Designing a minibinder against a Listeria MmcQ/YjbR family DNA-binding protein

Starting design: QKSLKEILEEGKEEHEDDEENGGDDDAVKILFKDFIKEVIKALKKFGFEDSEDIEQLYSIQKGVDDDDDELIFAFFKIVERIIKKQ

Target sequence: MSEAFAWIRKEISELPGVEYSFKEEWQADRYHVLDQLMVMRGTDNEGCQILTLKCDAEKSEQLRAENPAIVPGYYMNKRVWISVLLEQESNQTLIIALIQHAYTEAKNKLPKYKQAQLETFD

The predicted pose of the binder on its target:
Amino acid sequence: MSEAFAWIRKEISELPGVEYSFKEEWQADRYHVLDQLMVMRGTDNEGCQILTLKCDAEKSEQLRAENPAIVPGYYMNKRVWISVLLEQESNQTLIIALIQHAYTEAKNKLPKYKQAQLETFD
Amino acid sequence: QKSLKEILEEGKEEHEDDEENGGDDDAVKILFKDFIKEVIKALKKFGFEDSEDIEQLYSIQKGVDDDDDELIFAFFKIVERIIKKQ
Repeated sequence: MSEAFAWIRKEISELPGVEYSFKEEWQADRYHVLDQLMVMRGTDNEGCQILTLKCDAEKSEQLRAENPAIVPGYYMNKRVWISVLLEQESNQTLIIALIQHAYTEAKNKLPKYKQAQLETFD
Repeated sequence: QKSLKEILEEGKEEHEDDEENGGDDDAVKILFKDFIKEVIKALKKFGFEDSEDIEQLYSIQKGVDDDDDELIFAFFKIVERIIKKQ
């Protein structure tokens, strides 16, 4: 993985309850908050470096309309997943905000008792 | 007379176009289940009923109601792999 994108893994892994795994069959980095997938990192079928993140449907539509580097989620439910074309979008503040948003969206899918457990990870 | 590759490429494109029409997650699951059935049927038609690919598709089909976003990803990677073999 290029050093240019190494900060992304660090940013995701600092979130409470996030676990990293690598799926060799698909060459994909995966990040779950407990049992909920929030982010995938890899390449699309054309070899472009992408970051695929869970995203609220209204926010997804807004982001995709405003930023050509944000496209429907690669091989995911395109209503609630986006992909950032990392070679076209390098704004760290934006990417960090999207990572935090994906964490919130995935966390909100957890049962409430698991959500409460995440508050104790500090 | 469509080849296996053409059937899979057309189905993949059709499914990708449906993202804006469903409106909710239940509609997406129904379309996804239908697409899995179409891929399995095509594999059987072209003589691949004993392949590892069809076994993995059966496994995904059984798990689709578990709201596992990774199953959608895994399914499309399998379709991509089958297309490349053609």

The 86-residue starting binder met the target mainly through helix 4. Its Phe73 lay among target Trp26, Met40, Tyr74, Tyr75 and Met76, with a backbone hydrogen bond to that tyrosine at 75. Nearby, binder Asp67, Asp69 and Glu70 formed salt bridges with target Lys109, Lys54 and Arg30, respectively. All structures and binding outcomes here came from prediction, and none was measured. Each step modified the best design so far, called the reference.

1. The binder received proline in place of Glu20 and leucine in place of Phe76. Predicted binding was much weaker, with no reliable pose. Proline may have disrupted helix 1, or leucine may have covered target Tyr75 less well than the aromatic ring had.

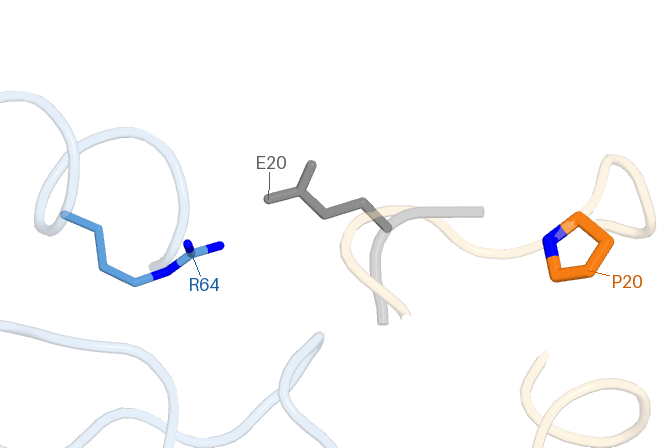
Proline in place of Glu20 near target Arg64, overlaid on the reference pose, with the old side chain gray, the new one orange and target residues blue. The close-ups each come from a single predicted structure, whose polar contacts are dashed; the text counts only contacts that most of the models share.

2. Isoleucine in place of Asp67, with tyrosine in place of Phe73, underperformed in silico. Isoleucine could not keep the salt bridge to target Lys109. Tyrosine retained the ring's neighbours, but the backbone hydrogen bond to target Tyr75 disappeared and the pose shifted, perhaps to accommodate the hydroxyl.

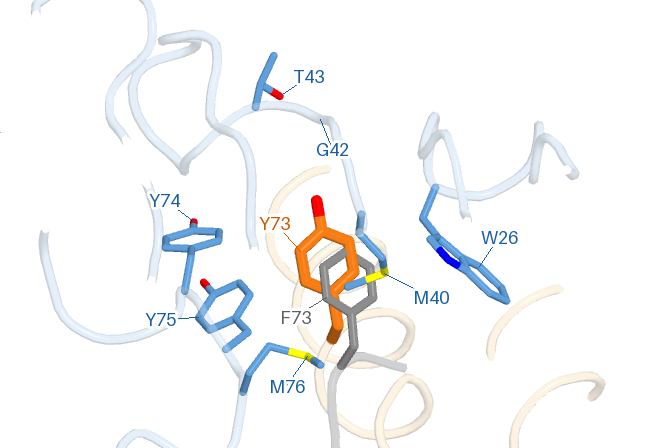
Tyrosine in place of Phe73 among target Trp26, Met40, Tyr74, Tyr75 and Met76.

3. Glutamate in place of Asp24 and glutamine in place of Glu70 were predicted to be severely damaging. No dependable complex emerged. Asp24 had lacked a steady partner, so suspicion fell on glutamine, which has glutamate's length but no charge to pair with target Arg30.

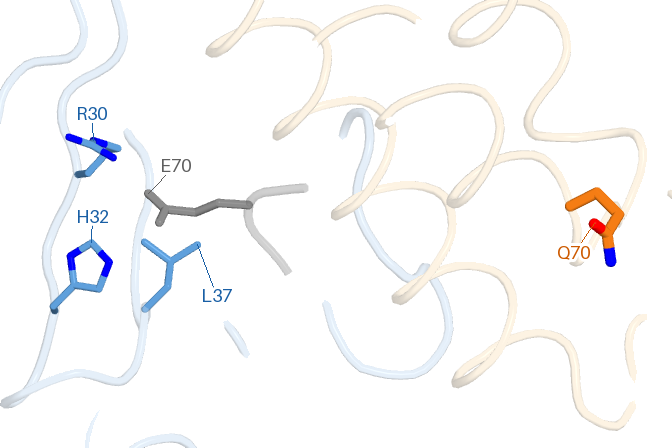
Glutamine in place of Glu70, overlaid on the reference pose beside target Arg30, His32 and Leu37.

4. With phenylalanine in place of Asp25 and tyrosine in place of Glu70, predicted binding was greatly reduced and the pose uncertain. Bulky rings had displaced acids that served target Asn77, Arg30 and His32, and either change could have been responsible.

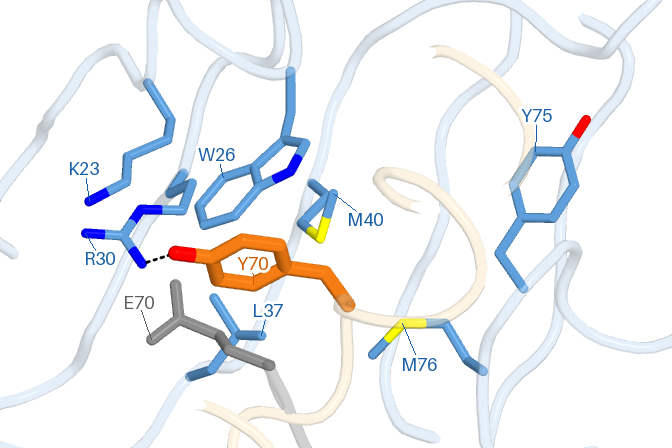
Tyrosine in place of Glu70, with target Trp26, Arg30 and Leu37 among the residues shown.

5. Aspartate in place of Glu70 and leucine in place of Ala74 underperformed badly in silico, giving no trustworthy pose. Aspartate kept the charge but may have fallen short of target Arg30 and His32. Leucine might also have crowded target Trp26, which alanine had only grazed.

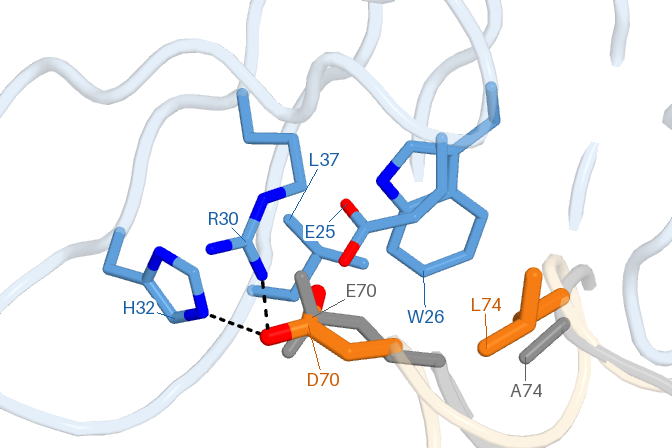
Aspartate in place of Glu70 and leucine in place of Ala74, near target Trp26, Arg30 and His32.

6. Leucine in place of Glu20 and leucine in place of Ile72 improved predicted binding. Where glutamate had found no lasting partner, Leu20 rested against target Pro72 and Lys78. Binder Leu72 kept its contact with target Met76 and also reached Tyr75. The added nonpolar contact plausibly explained the gain, and this design became the reference.

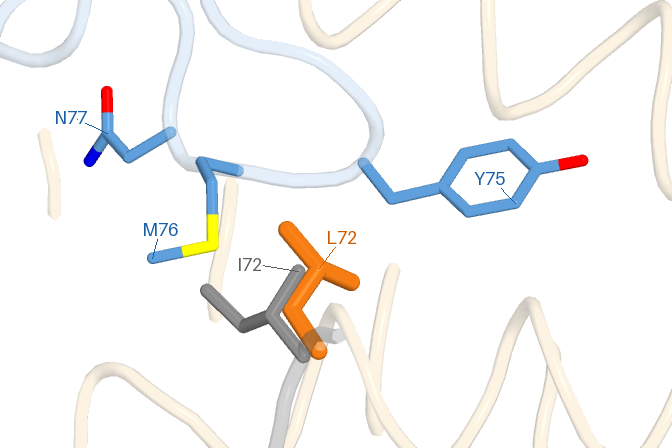
Leucine in place of Ile72 beside target Tyr75, Met76 and Asn77.

7. Tryptophan in place of Leu20 and leucine in place of Phe73 made predicted binding far weaker, leaving the pose unresolved. Tryptophan may have been too large beside target Pro72 and Lys78, while leucine offered less surface to the aromatic cluster around target Trp26 and Tyr75.

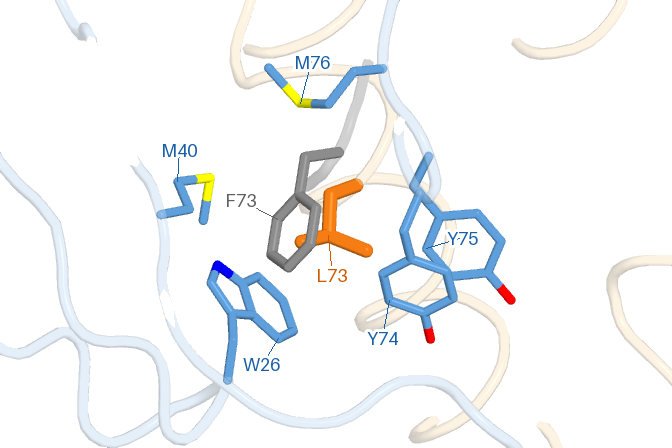
Leucine in place of Phe73, overlaid on the reference pose among target Trp26, Met40 and Tyr75.

8. Asparagine in place of Glu19 and methionine in place of Phe32 were predicted to be highly damaging. The salt bridge from position 19 to target Lys78 vanished, and binder Lys12 let go of target Tyr75. Position 32 had no steady target contact in either form, so any effect there was probably on the binder's own packing.

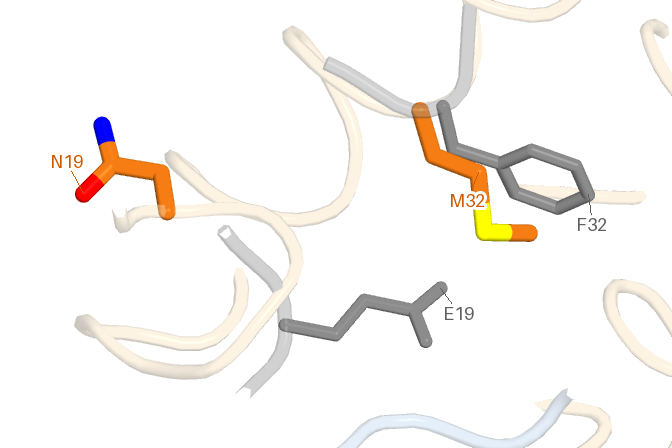
Asparagine in place of Glu19 and methionine in place of Phe32, with the earlier binder overlaid on the new pose and no target residue close enough to draw.

9. For tryptophan in place of Asp25 and tyrosine in place of Leu72, predicted binding was sharply reduced. Tryptophan leaned on target Asn77 but gave up the salt bridge to Arg79, a likely cost. Tyrosine's extra bulk reached only the same target residues as leucine, Tyr75 and Met76.

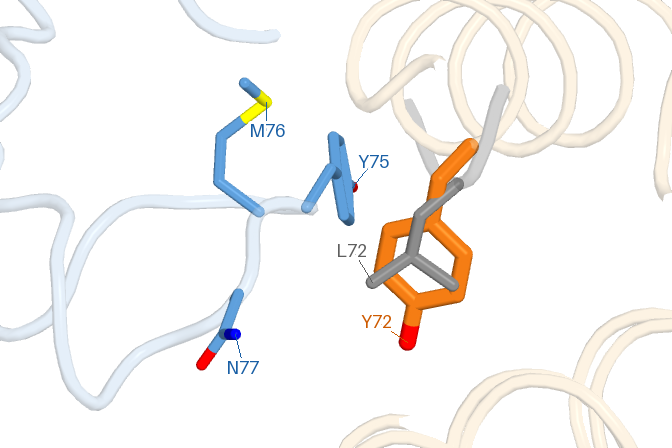
Tyrosine in place of Leu72 next to target Tyr75, Met76 and Asn77.

10. Asparagine in place of Glu19, now with alanine in place of Lys77, strongly underperformed in silico. Lysine's long chain had lain against target Trp26 and Tyr75, whereas alanine just brushed the tryptophan. The pose moved, and Asn19 hydrogen-bonded to target Arg79 where glutamate had paired with Lys78.

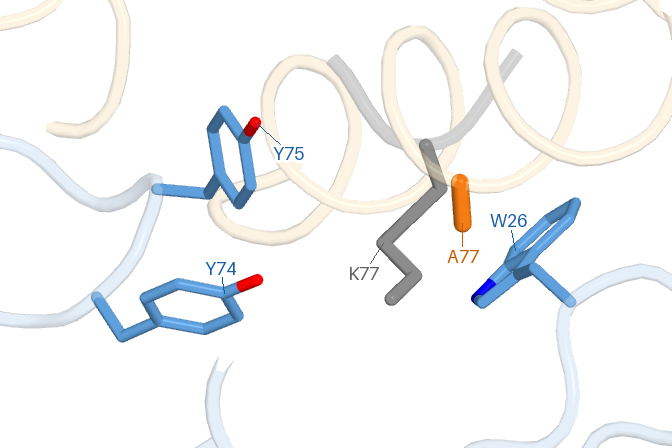
Alanine in place of Lys77 near target Trp26, Tyr74 and Tyr75.

11. Alanine in place of Gly22 and lysine in place of Tyr58 were predicted to be advantageous. Their own contacts did not explain this: position 22 still only skimmed target Arg79, and position 58 had no steady partner. Elsewhere, binder Glu16 settled against target Lys78 and binder Val28 against target Asn77 and Arg79, though some polar links were lost. Both replacements were carried forward.

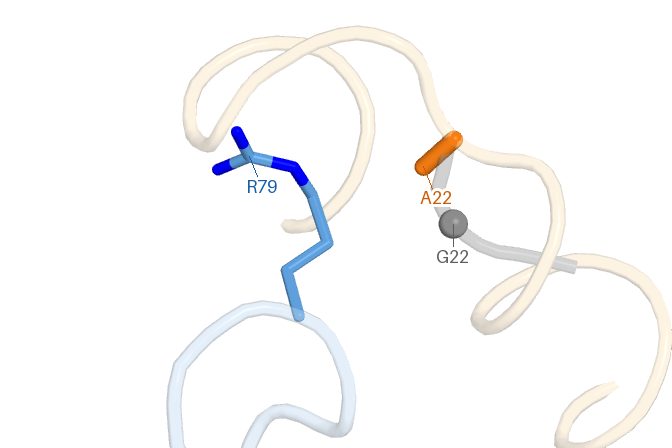
Alanine in place of Gly22 near target Arg79.

12. With histidine in place of Glu16 and methionine in place of Glu80, predicted binding was far weaker and no convincing pose remained. Histidine removed a negative charge beside target Lys78, a possible cause. Glu80 had made only marginal contact in this reference.

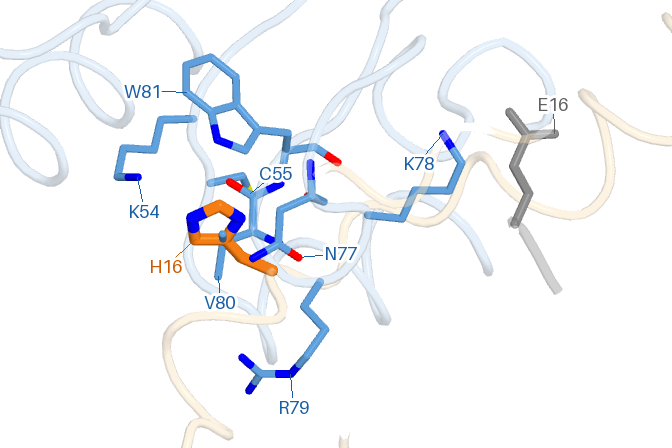
Histidine in place of Glu16, overlaid on the reference pose near target Asn77, Lys78 and Arg79.

13. Phenylalanine in place of Ala22 and threonine in place of Glu80 greatly reduced predicted binding. The binder could not be placed reliably. Both original residues had been at the fringe of the interface, so lost contacts explained little, although a large ring may have suited the binder's loop poorly.

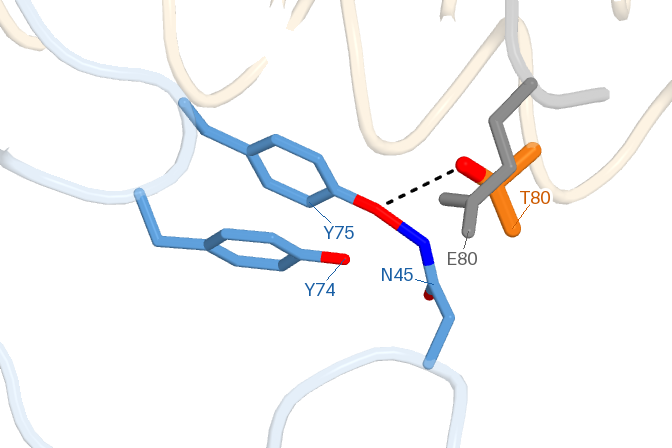
Threonine in place of Glu80 near target Asn45, Tyr74 and Tyr75.

14. Leucine in place of Gly23 and aspartate in place of Phe73 were predicted to be very damaging, and the pose became indeterminate. Aspartate put a charge where a ring had filled a largely nonpolar site on the target. Losing glycine may also have strained the binder's loop near target Arg79.

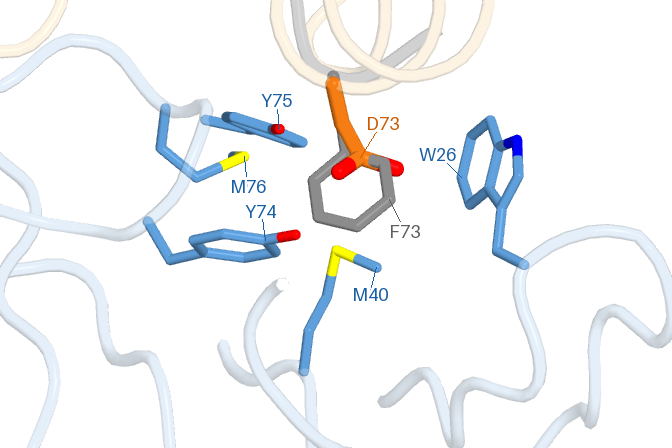
Aspartate in place of Phe73, overlaid on the reference pose among target Trp26, Met40 and Tyr75.

15. Asparagine in place of Glu19, this time with methionine in place of Phe76, outperformed the reference in silico. Glutamate had by now merely rested against target Lys78. Asparagine kept that contact and hydrogen-bonded to the backbone of target Met76 and Lys78, while the binder's new methionine still packed against target Tyr75. Given steps 8 and 10, any benefit of Asn19 seemed to depend on the surrounding sequence. This became the reference.

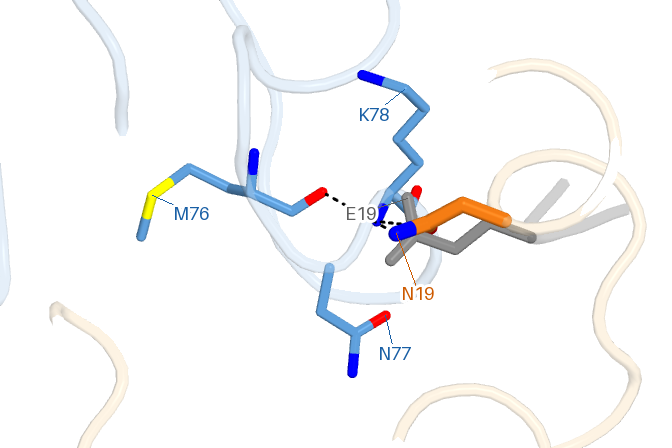
Asparagine in place of Glu19 beside target Met76, Asn77 and Lys78.

16. Leucine in place of Gly11 and alanine in place of Lys77 left predicted binding much weaker. Position 11 had no steady contact before or after. Alanine still met target Trp26 but not Tyr75, which also lost binder Lys12. New hydrogen bonds to target Asn77 and Lys78 apparently did not compensate.

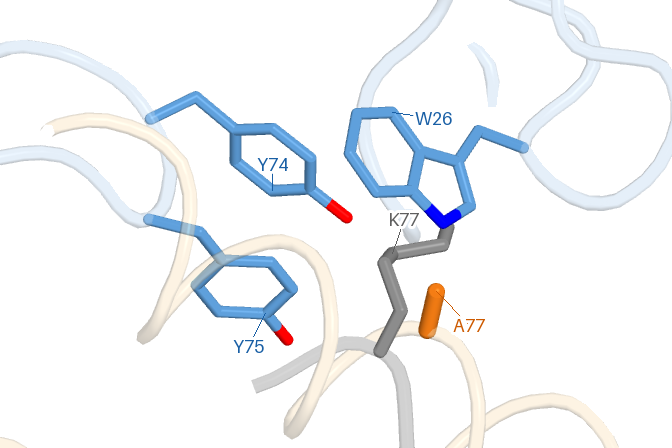
Alanine in place of Lys77, shown with target Trp26, Tyr74 and Tyr75.

17. Serine in place of Asp24 and isoleucine in place of Leu71 underperformed by a wide margin in silico. Only a glancing contact with target Arg79 was lost directly, so the cause was unclear. Helix 1 contacts did rearrange: binder Lys12 stopped packing against target Tyr75, and binder Glu16 lost its salt bridge to target Lys78.

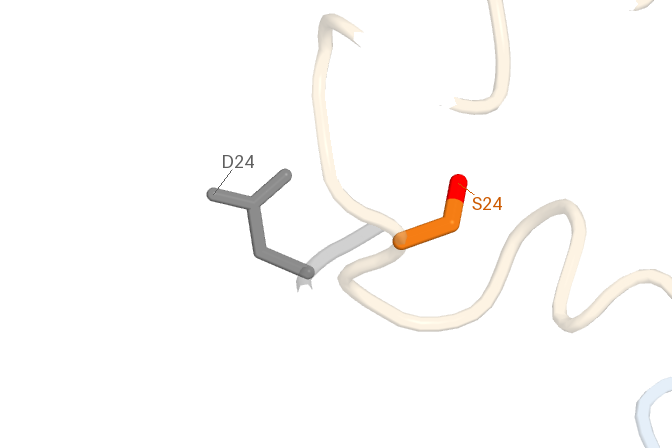
Serine in place of Asp24, with the earlier binder overlaid on the new pose and no target residue close enough to draw.

The best design came from step 15. It carried Asn19, Leu20, Ala22, Lys58, Leu72 and Met76, with a confidently modelled interface and far stronger predicted binding than the start.

Final design: QKSLKEILEEGKEEHEDDNLNAGDDDAVKILFKDFIKEVIKALKKFGFEDSEDIEQLKSIQKGVDDDDDELLFAFMKIVERIIKKQ

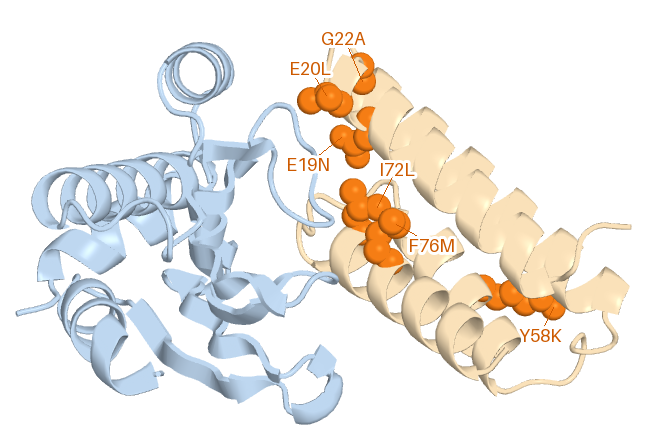
The final complex, with the target pale blue, the binder pale orange and side chains differing from the start as orange spheres.

Because replacements came in pairs, the preferences at individual positions are inferences. The predictions favor phenylalanine at binder position 73, set among target Trp26, Met40 and the Tyr74 to Met76 stretch. Around target Tyr75, they favor leucine at binder position 72, methionine at 76 and long lysine side chains at 12 and 77. Leucine at binder position 20 suits target Pro72 and Lys78, and asparagine at 19 appears useful when it can reach the adjacent target backbone.

The target's basic residues are best met by acids in these models: binder Glu70 for Arg30, Asp69 for Lys54, Asp67 for Lys109, Asp25 for Arg79 and Glu16 for Lys78. The predictions argue against shortening or neutralizing binder Glu70, exchanging Phe73, trimming Lys77 to alanine, or putting bulky side chains at binder positions 22, 23 and 25.